# Mutating a minibinder against a DUF2493 domain-containing protein

The target is a DUF2493 domain-containing protein.

Target sequence: MRVLVCGGRHWSDKAPIRNVLNLIPKIEVLIEGEARGADRLAKKVAGKRKIPVKELSAKWDKHGKAAGPIRNRKMLDEGDPDIVLAFHRNLEKSKGTRDMLQKAVSEGVPAAVCRE

Starting binder sequence: MRNLRHFDLAERLAARTGNPVKYIDEDDKEYADRGAILEAIERAIRAGKTMYVRLEVGDTEFFLKADPDFYR

All structures and effects on binding described here were computed, not measured.

## Variant 1: R5F+H6L

Under R5F+H6L, the predicted affinity rose sharply over that of the starting design. Both positions lie in the binder's first helix. R5 had touched target M1 and formed a salt bridge with D82, whereas F5 lay against target M1, I24 and P25. L6 kept the histidine's contacts with target I83 and P110 but lost its hydrogen bond to the D82 backbone.

Covering this nonpolar patch with hydrophobic side chains probably outweighed the lost polar bonds. Binder R2 also gained contacts with target G108 and V109. Both mutations were carried forward.

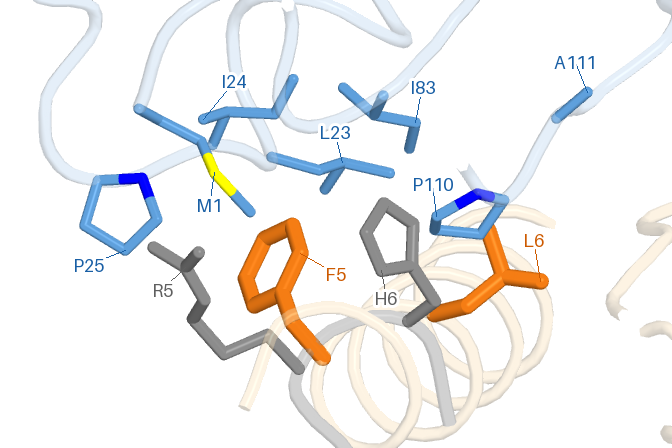
R5F+H6L near target M1, I24, P25, I83 and P110, with old side chains in gray, new ones in orange and target residues in blue. The close-ups each come from a single predicted structure, whose polar contacts are dashed; the text goes by what most predictions agree on, which may be fewer bonds.

## Variant 2: R2T+R12A+F63Y+L64M

R2T+R12A+F63Y+L64M was predicted to hurt binding greatly relative to the best design so far. In the first helix, binder R2 had hydrogen-bonded to the backbone of target P81 and G108, and R12 to that of L23. The short replacements lost these bonds, a plausible source of the drop. In the binder's third strand, Y63 kept the old contacts, but M64 only grazed target P110.

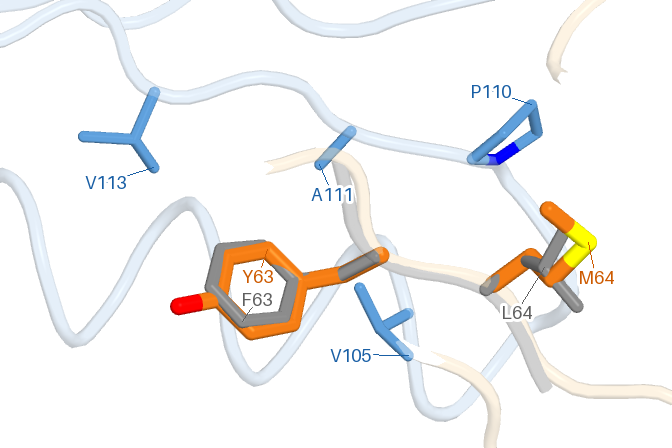
F63Y+L64M beside target V105, P110, A111 and V113.

## Variant 3: N3R+R12K+L64Y+K65M

With N3R+R12K+L64Y+K65M, the binder's predicted affinity ranked below the best design so far. R3 found no lasting partner, and Y64 still met target P110. K12 and M65 stayed against target L23 and S106, respectively, but no longer hydrogen-bonded to their backbones, which methionine's side chain has no donor to do. Binder R2 also lost several contacts, so the cost may have been spread across the interface.

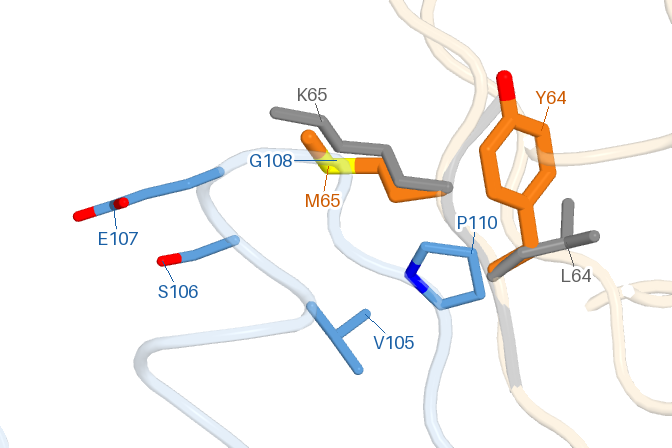
L64Y+K65M near target V105, S106 and P110.

## Variant 4: F5L+L13G+Y52L+L64M

For F5L+L13G+Y52L+L64M, the prediction was much weaker binding. Binder L5 reached target M1 but no longer I24 or P25. G13, L52 (in the second strand) and M64 kept only faint contact with target L23, V105 and P110, respectively. Thinner hydrophobic coverage likely contributed, and glycine may also have destabilized the helix.

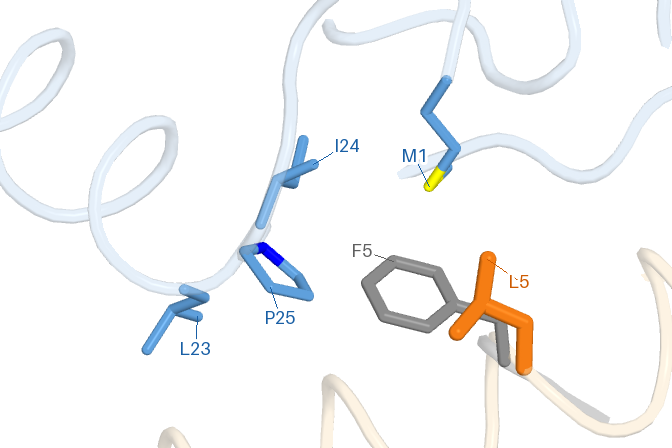
F5L with target M1, L23, I24 and P25.

## Variant 5: R2F+L9R+E61A+F62L

Under R2F+L9R+E61A+F62L, the computed affinity fell steeply. The complex could not be modelled reliably, so the new contacts are unknown. The mutations removed the hydrogen-bonding side chain of binder R2, the acid that paired with target R115 and the ring beside target A112. They also put a charge where binder L9 had met the nonpolar target L23. Any of these could have mattered.

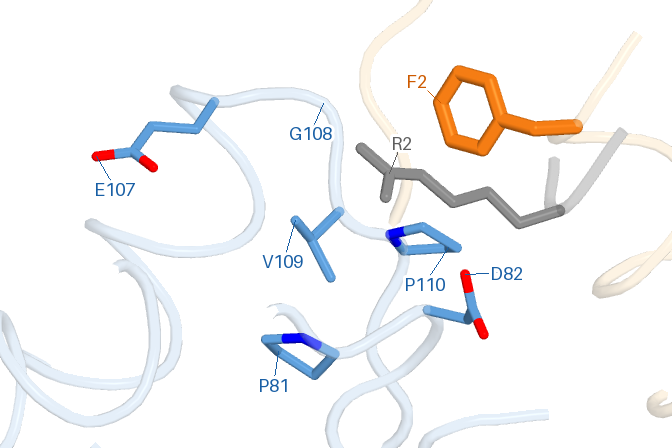
R2F laid onto the earlier design's pose, near target P81, D82, G108 and P110.

## Variant 6: R2K+K65I

R2K+K65I hurt predicted binding severely. Binder K2 kept the positive charge but made no stable contact here. I65 touched target V105 in place of hydrogen-bonding to the S106 backbone, and binder F5 shifted away from target I24 and P25. Losing bonds on both sides of the target's G108 loop may have loosened the fit.

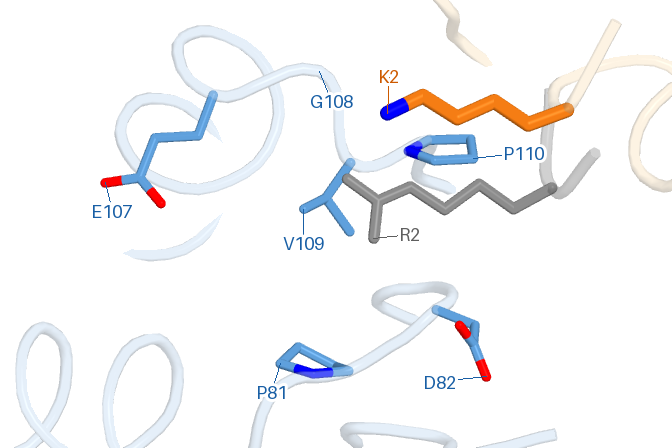
R2K beside target P81, D82, G108 and P110.

## Variant 7: R2T+R12D+F62K+L64K

With R2T+R12D+F62K+L64K, the binder was expected to rank far below the best design so far. No trustworthy pose emerged, so any explanation is tentative. Lysines replaced the hydrophobic binder residues that had faced target A112 and P110, where burying a charge would be costly. Neither T2 nor D12 offered arginine's long reach to backbone carbonyls.

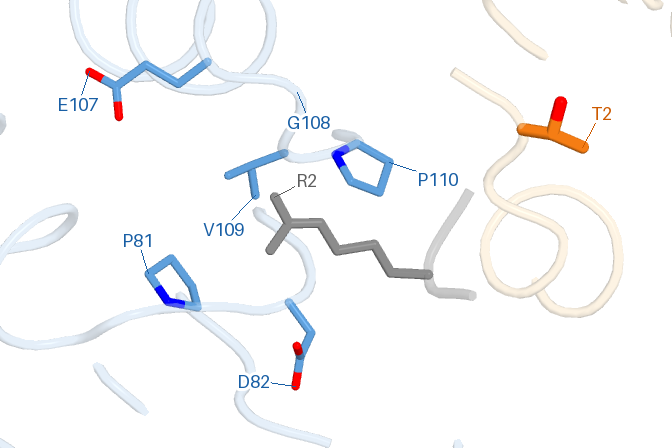
R2T superimposed on the earlier design's pose, with target P81, D82, G108 and P110.

## Variant 8: F5Y+L9M+R12N+F62Y

The prediction for F5Y+L9M+R12N+F62Y was a large loss of binding. Binder Y5 hydrogen-bonded to the backbone of target D82 but left I24 and P25. M9 moved from target L23 to I24 and I83, N12 hardly reached L23, and Y62 stayed on A112. Binder R2 lost its bond to target P81. These mostly conservative changes seem to have weakened the helix's hold on target L23 through P25.

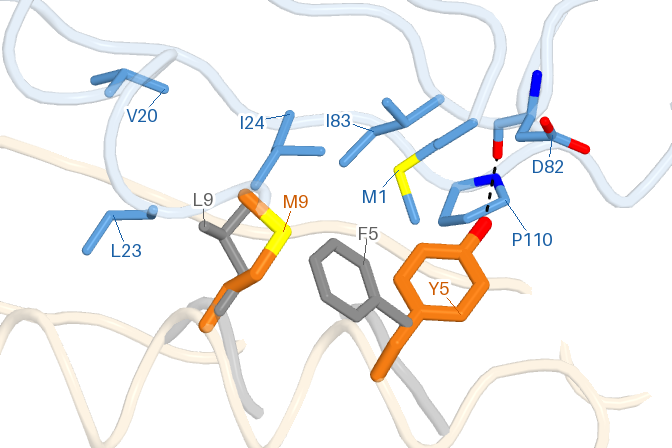
F5Y+L9M among target M1, L23, I24, D82, I83 and P110.

## Variant 9: R16A+K22R+D59S+P68E

Under R16A+K22R+D59S+P68E, the modelled affinity moved upward. Binder position 59, in the loop before the third strand, kept its backbone hydrogen bond with target R115, but serine dropped the aspartate's contact with target E116. Separating two negative charges may have helped, though the contacts do not settle the cause. Binder R16 had only brushed target L23, and A16, R22 and E68 made no persistent contact. All four mutations were carried forward into the new best design so far.

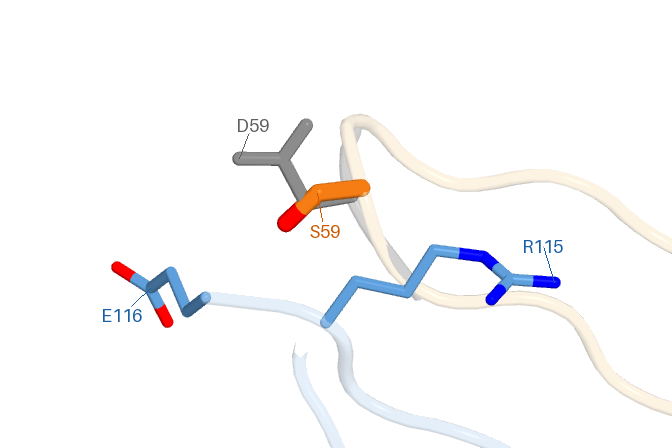
D59S next to target R115 and E116.

## Variant 10: R2Q+F5K+F63I+K65E

R2Q+F5K+F63I+K65E was computed to hurt binding substantially. Binder Q2 hydrogen-bonded to target D82 instead of the P81 and G108 backbone. K5 retained only target M1, and its charge probably suited that nonpolar patch poorly. I63 kept the backbone bond with target A111 but traded V113 for V105. E65, unable to donate a hydrogen bond, lost the link to target S106.

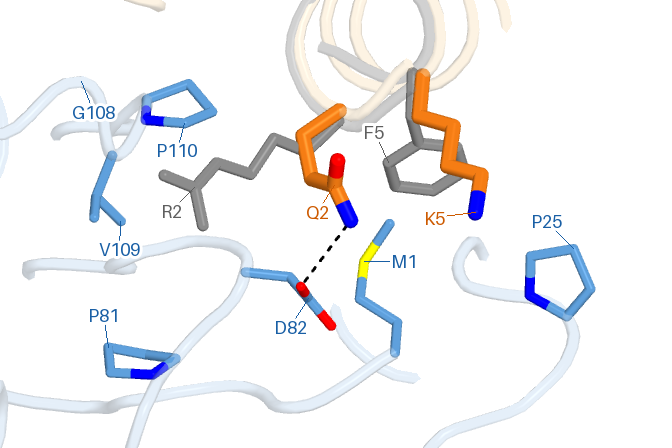
R2Q+F5K near target M1, P25, P81, D82 and G108.

## Variant 11: R2S+L6I+R12Q+K65E

With R2S+L6I+R12Q+K65E, predicted binding ranked well below the best design so far. Binder S2, Q12 and E65 all lost their predecessors' hydrogen bonds to the target backbone. I6 touched target P110 but not I83, and binder F5 left target I24 and P25. So many simultaneous losses probably account for the result.

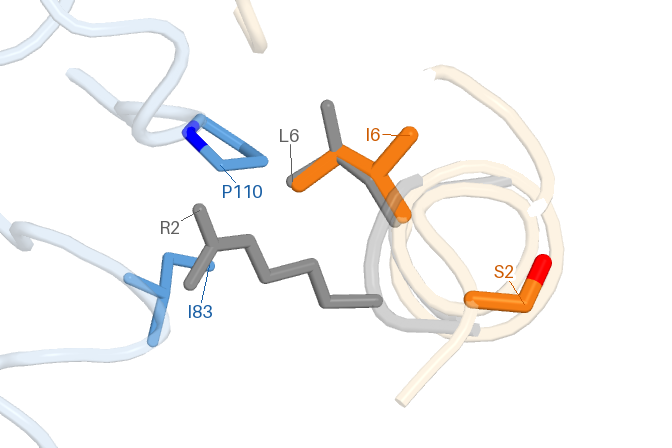
R2S+L6I with target I83 and P110, the old binder laid onto the new pose.

## Variant 12: R2Y+L6R

For R2Y+L6R, the predicted effect was a large reduction in binding. Binder Y2 found no steady partner, R6 kept target P110 but lost I83, and binder F5 again came away from target I24 and P25. A charged residue at this hydrophobic site, combined with the loss of R2's bonds, may have unseated the helix.

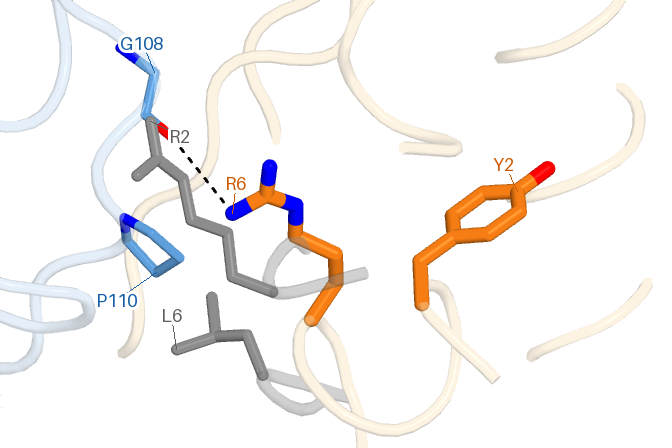
R2Y+L6R with target G108 and P110, the old binder superimposed on the new pose.

## Variant 13: R2Q+L9Y+S59D+F63W

Under R2Q+L9Y+S59D+F63W, the expected affinity dropped a long way. Binder W63 added contacts with target L91, L101 and V105, while Y9 added V20 and I24, including a hydrogen bond to the V20 backbone. However, Q2 lacked arginine's hydrogen bonds, D59 put an acid back beside target E116, and binder R12 lost its packing against target L23 and P25. The bigger rings either failed to offset these changes or carried a cost of their own.

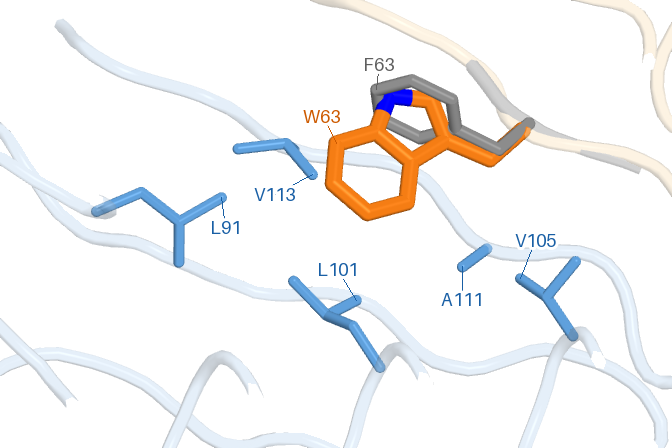
F63W among target L91, L101, V105, A111 and V113.

## Variant 14: L6V+E61R

L6V+E61R neither helped nor hurt predicted binding. The smaller binder V6 kept target P110 and lost I83, while binder L9 picked up target I24. R61 gave up the salt bridge with target R115 but preserved the backbone hydrogen bond with V113. This suggests that strand pairing mattered more here than the charge pair. The mutations were not kept.

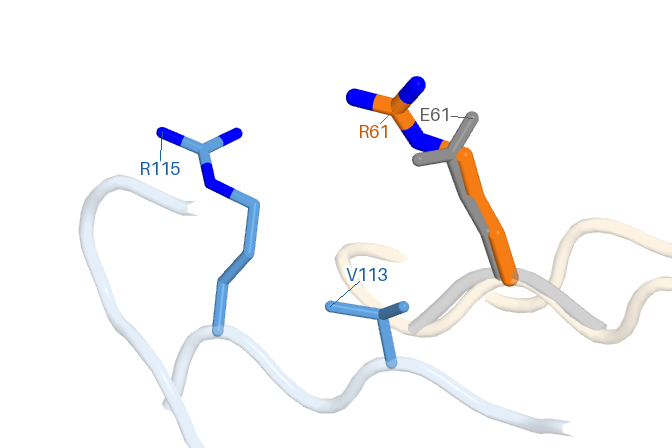
E61R beside target V113 and R115.

## Variant 15: L6N+E61V

With L6N+E61V, the binder ranked below the best design so far in predicted affinity. V61, like R61, kept the backbone bond without the salt bridge. Binder N6 still touched target I83 and P110, but with a polar amide against nonpolar side chains, making it the likelier cause. Binder R2 also swung from target G108 and V109 into salt bridges with D80 and D82.

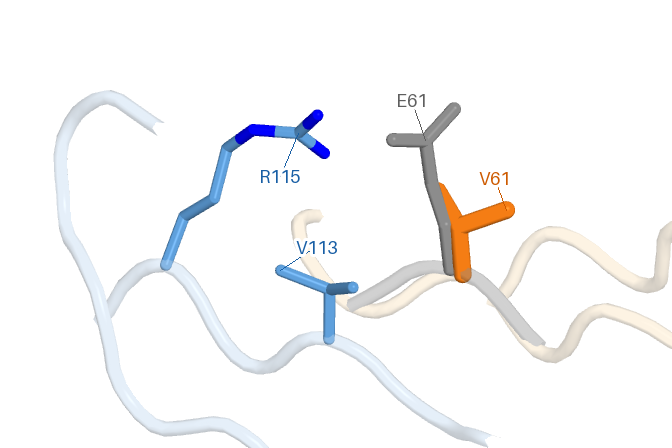
E61V beside target V113 and R115.

## Variant 16: R2F+F63V

The prediction for R2F+F63V was reduced binding. Binder F2 rested against target M1 and D82 but could not replace arginine's hydrogen bonds. V63 stayed paired with the backbone of target A111 but no longer reached V113, and binder E61 lost its salt bridge. Either mutation could have contributed.

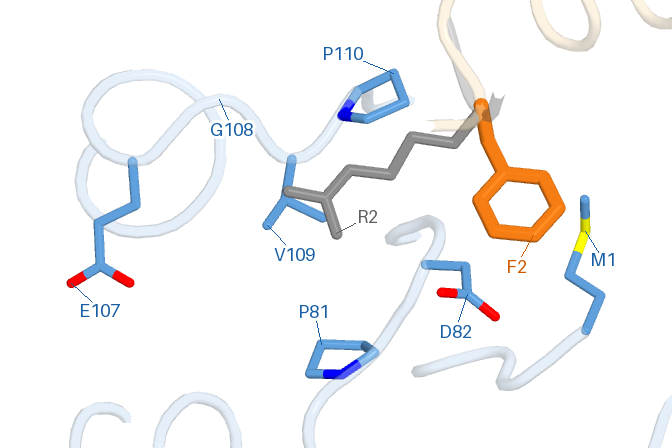
R2F near target M1, P81, D82 and G108.

## Variant 17: R2Y+S59V+F62Q+K65S

Under R2Y+S59V+F62Q+K65S, the computed affinity decreased greatly. Binder Y2 lay against target M1 and D82 without the old hydrogen bonds. V59 touched target E116, Q62 placed a polar group on A112, and S65 bonded to the backbone of V105 instead of S106. Binder T60 lost contact with target C114. Both the helix and the strand may have fitted less well.

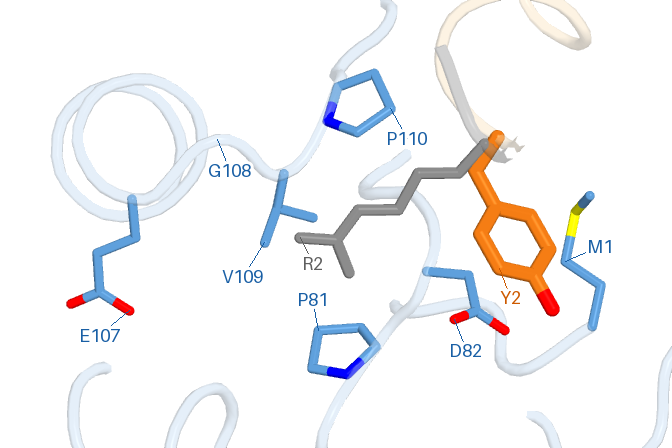
R2Y near target M1, P81, D82 and G108.

## Variant 18: R2K+R12L+L13F+S59T

R2K+R12L+L13F+S59T left predicted binding about the same. Binder K2 touched target D82 and P110, and L12 touched L23, both without the arginines' backbone bonds. Meanwhile, F13 extended the leucine's reach from target L23 to V20, and T59 hydrogen-bonded to E116 in place of the R115 backbone. Gains may have balanced losses, and neither arginine appeared indispensable. The best design so far was retained.

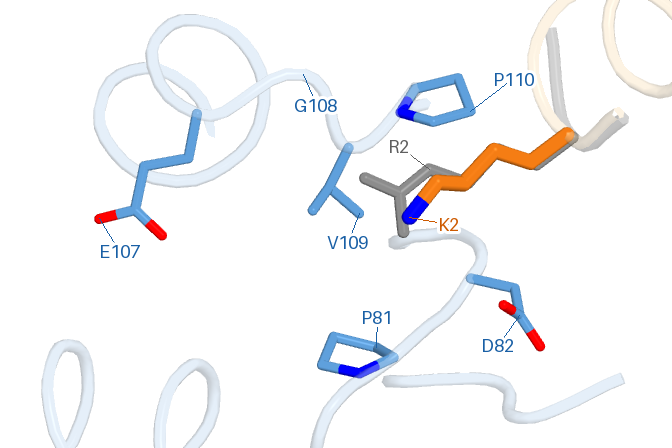
R2K with target P81, D82, G108 and P110.

## Variant 19: R12K+L13F

With R12K+L13F, the binder's predicted affinity ranked alongside the best design so far. Binder K12 still touched target L23 but lost the backbone bond and the P25 contact. F13 again covered target V20 and L23, and binder S59 gained a hydrogen bond to target E116. These changes may have cancelled out, and the mutations were not carried forward.

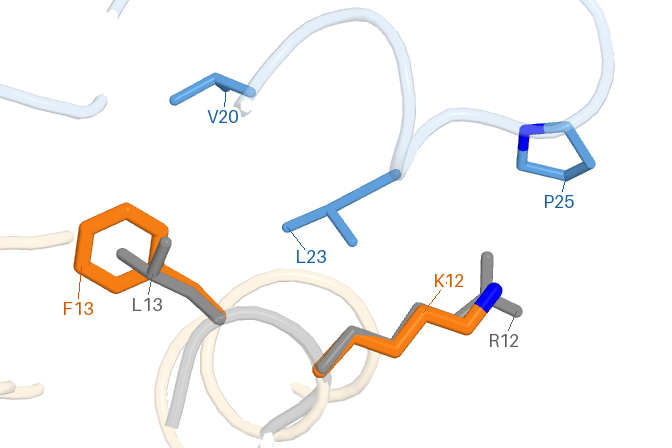
R12K+L13F beside target V20, L23 and P25.

## What the predictions favor for this target

The best design overall was variant 9, carrying R5F+H6L+R16A+K22R+D59S+P68E. It had a confidently modelled interface and was predicted to bind far better than the start.

Final binder sequence: MRNLFLFDLAERLAAATGNPVRYIDEDDKEYADRGAILEAIERAIRAGKTMYVRLEVGSTEFFLKADEDFYR

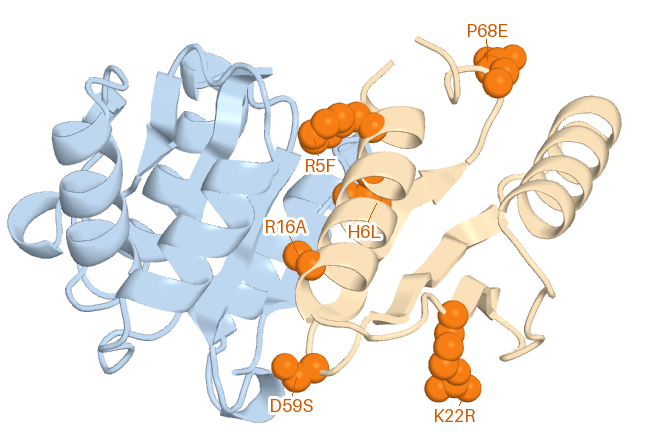
The final complex, with the target in pale blue, the binder in pale orange and side chains that differ from the start as orange spheres.

Every variant combined mutations, so preferences at single positions remain inferences.

Along the binder's first helix, the predictions favor hydrophobic side chains: phenylalanine at 5 against target M1, I24 and P25, leucine or valine at 6 against P110, leucine at 9, and leucine or phenylalanine at 13 against L23. Arginines at binder positions 2 and 12 flank this patch and hydrogen-bond to the target backbone. Lysine at 2 and lysine or leucine at 12 were tolerated, but only in variants that also carried L13F.

The binder's third strand and preceding loop pair with the target backbone, with 59, 61 and 63 bonding to target R115, V113 and A111. Here the predictions favor binder F62, F63 and L64 over target A112, V113 and P110, K65 reaching the S106 backbone, and a small neutral residue at 59. The salt bridge at binder position 61 appears optional.

The predictions argue against polar or charged residues at the hydrophobic positions, short or aromatic residues at binder position 2, and acids at 59 or 65. Extra bulk or a new hydrogen bond did not by itself signal better predicted binding.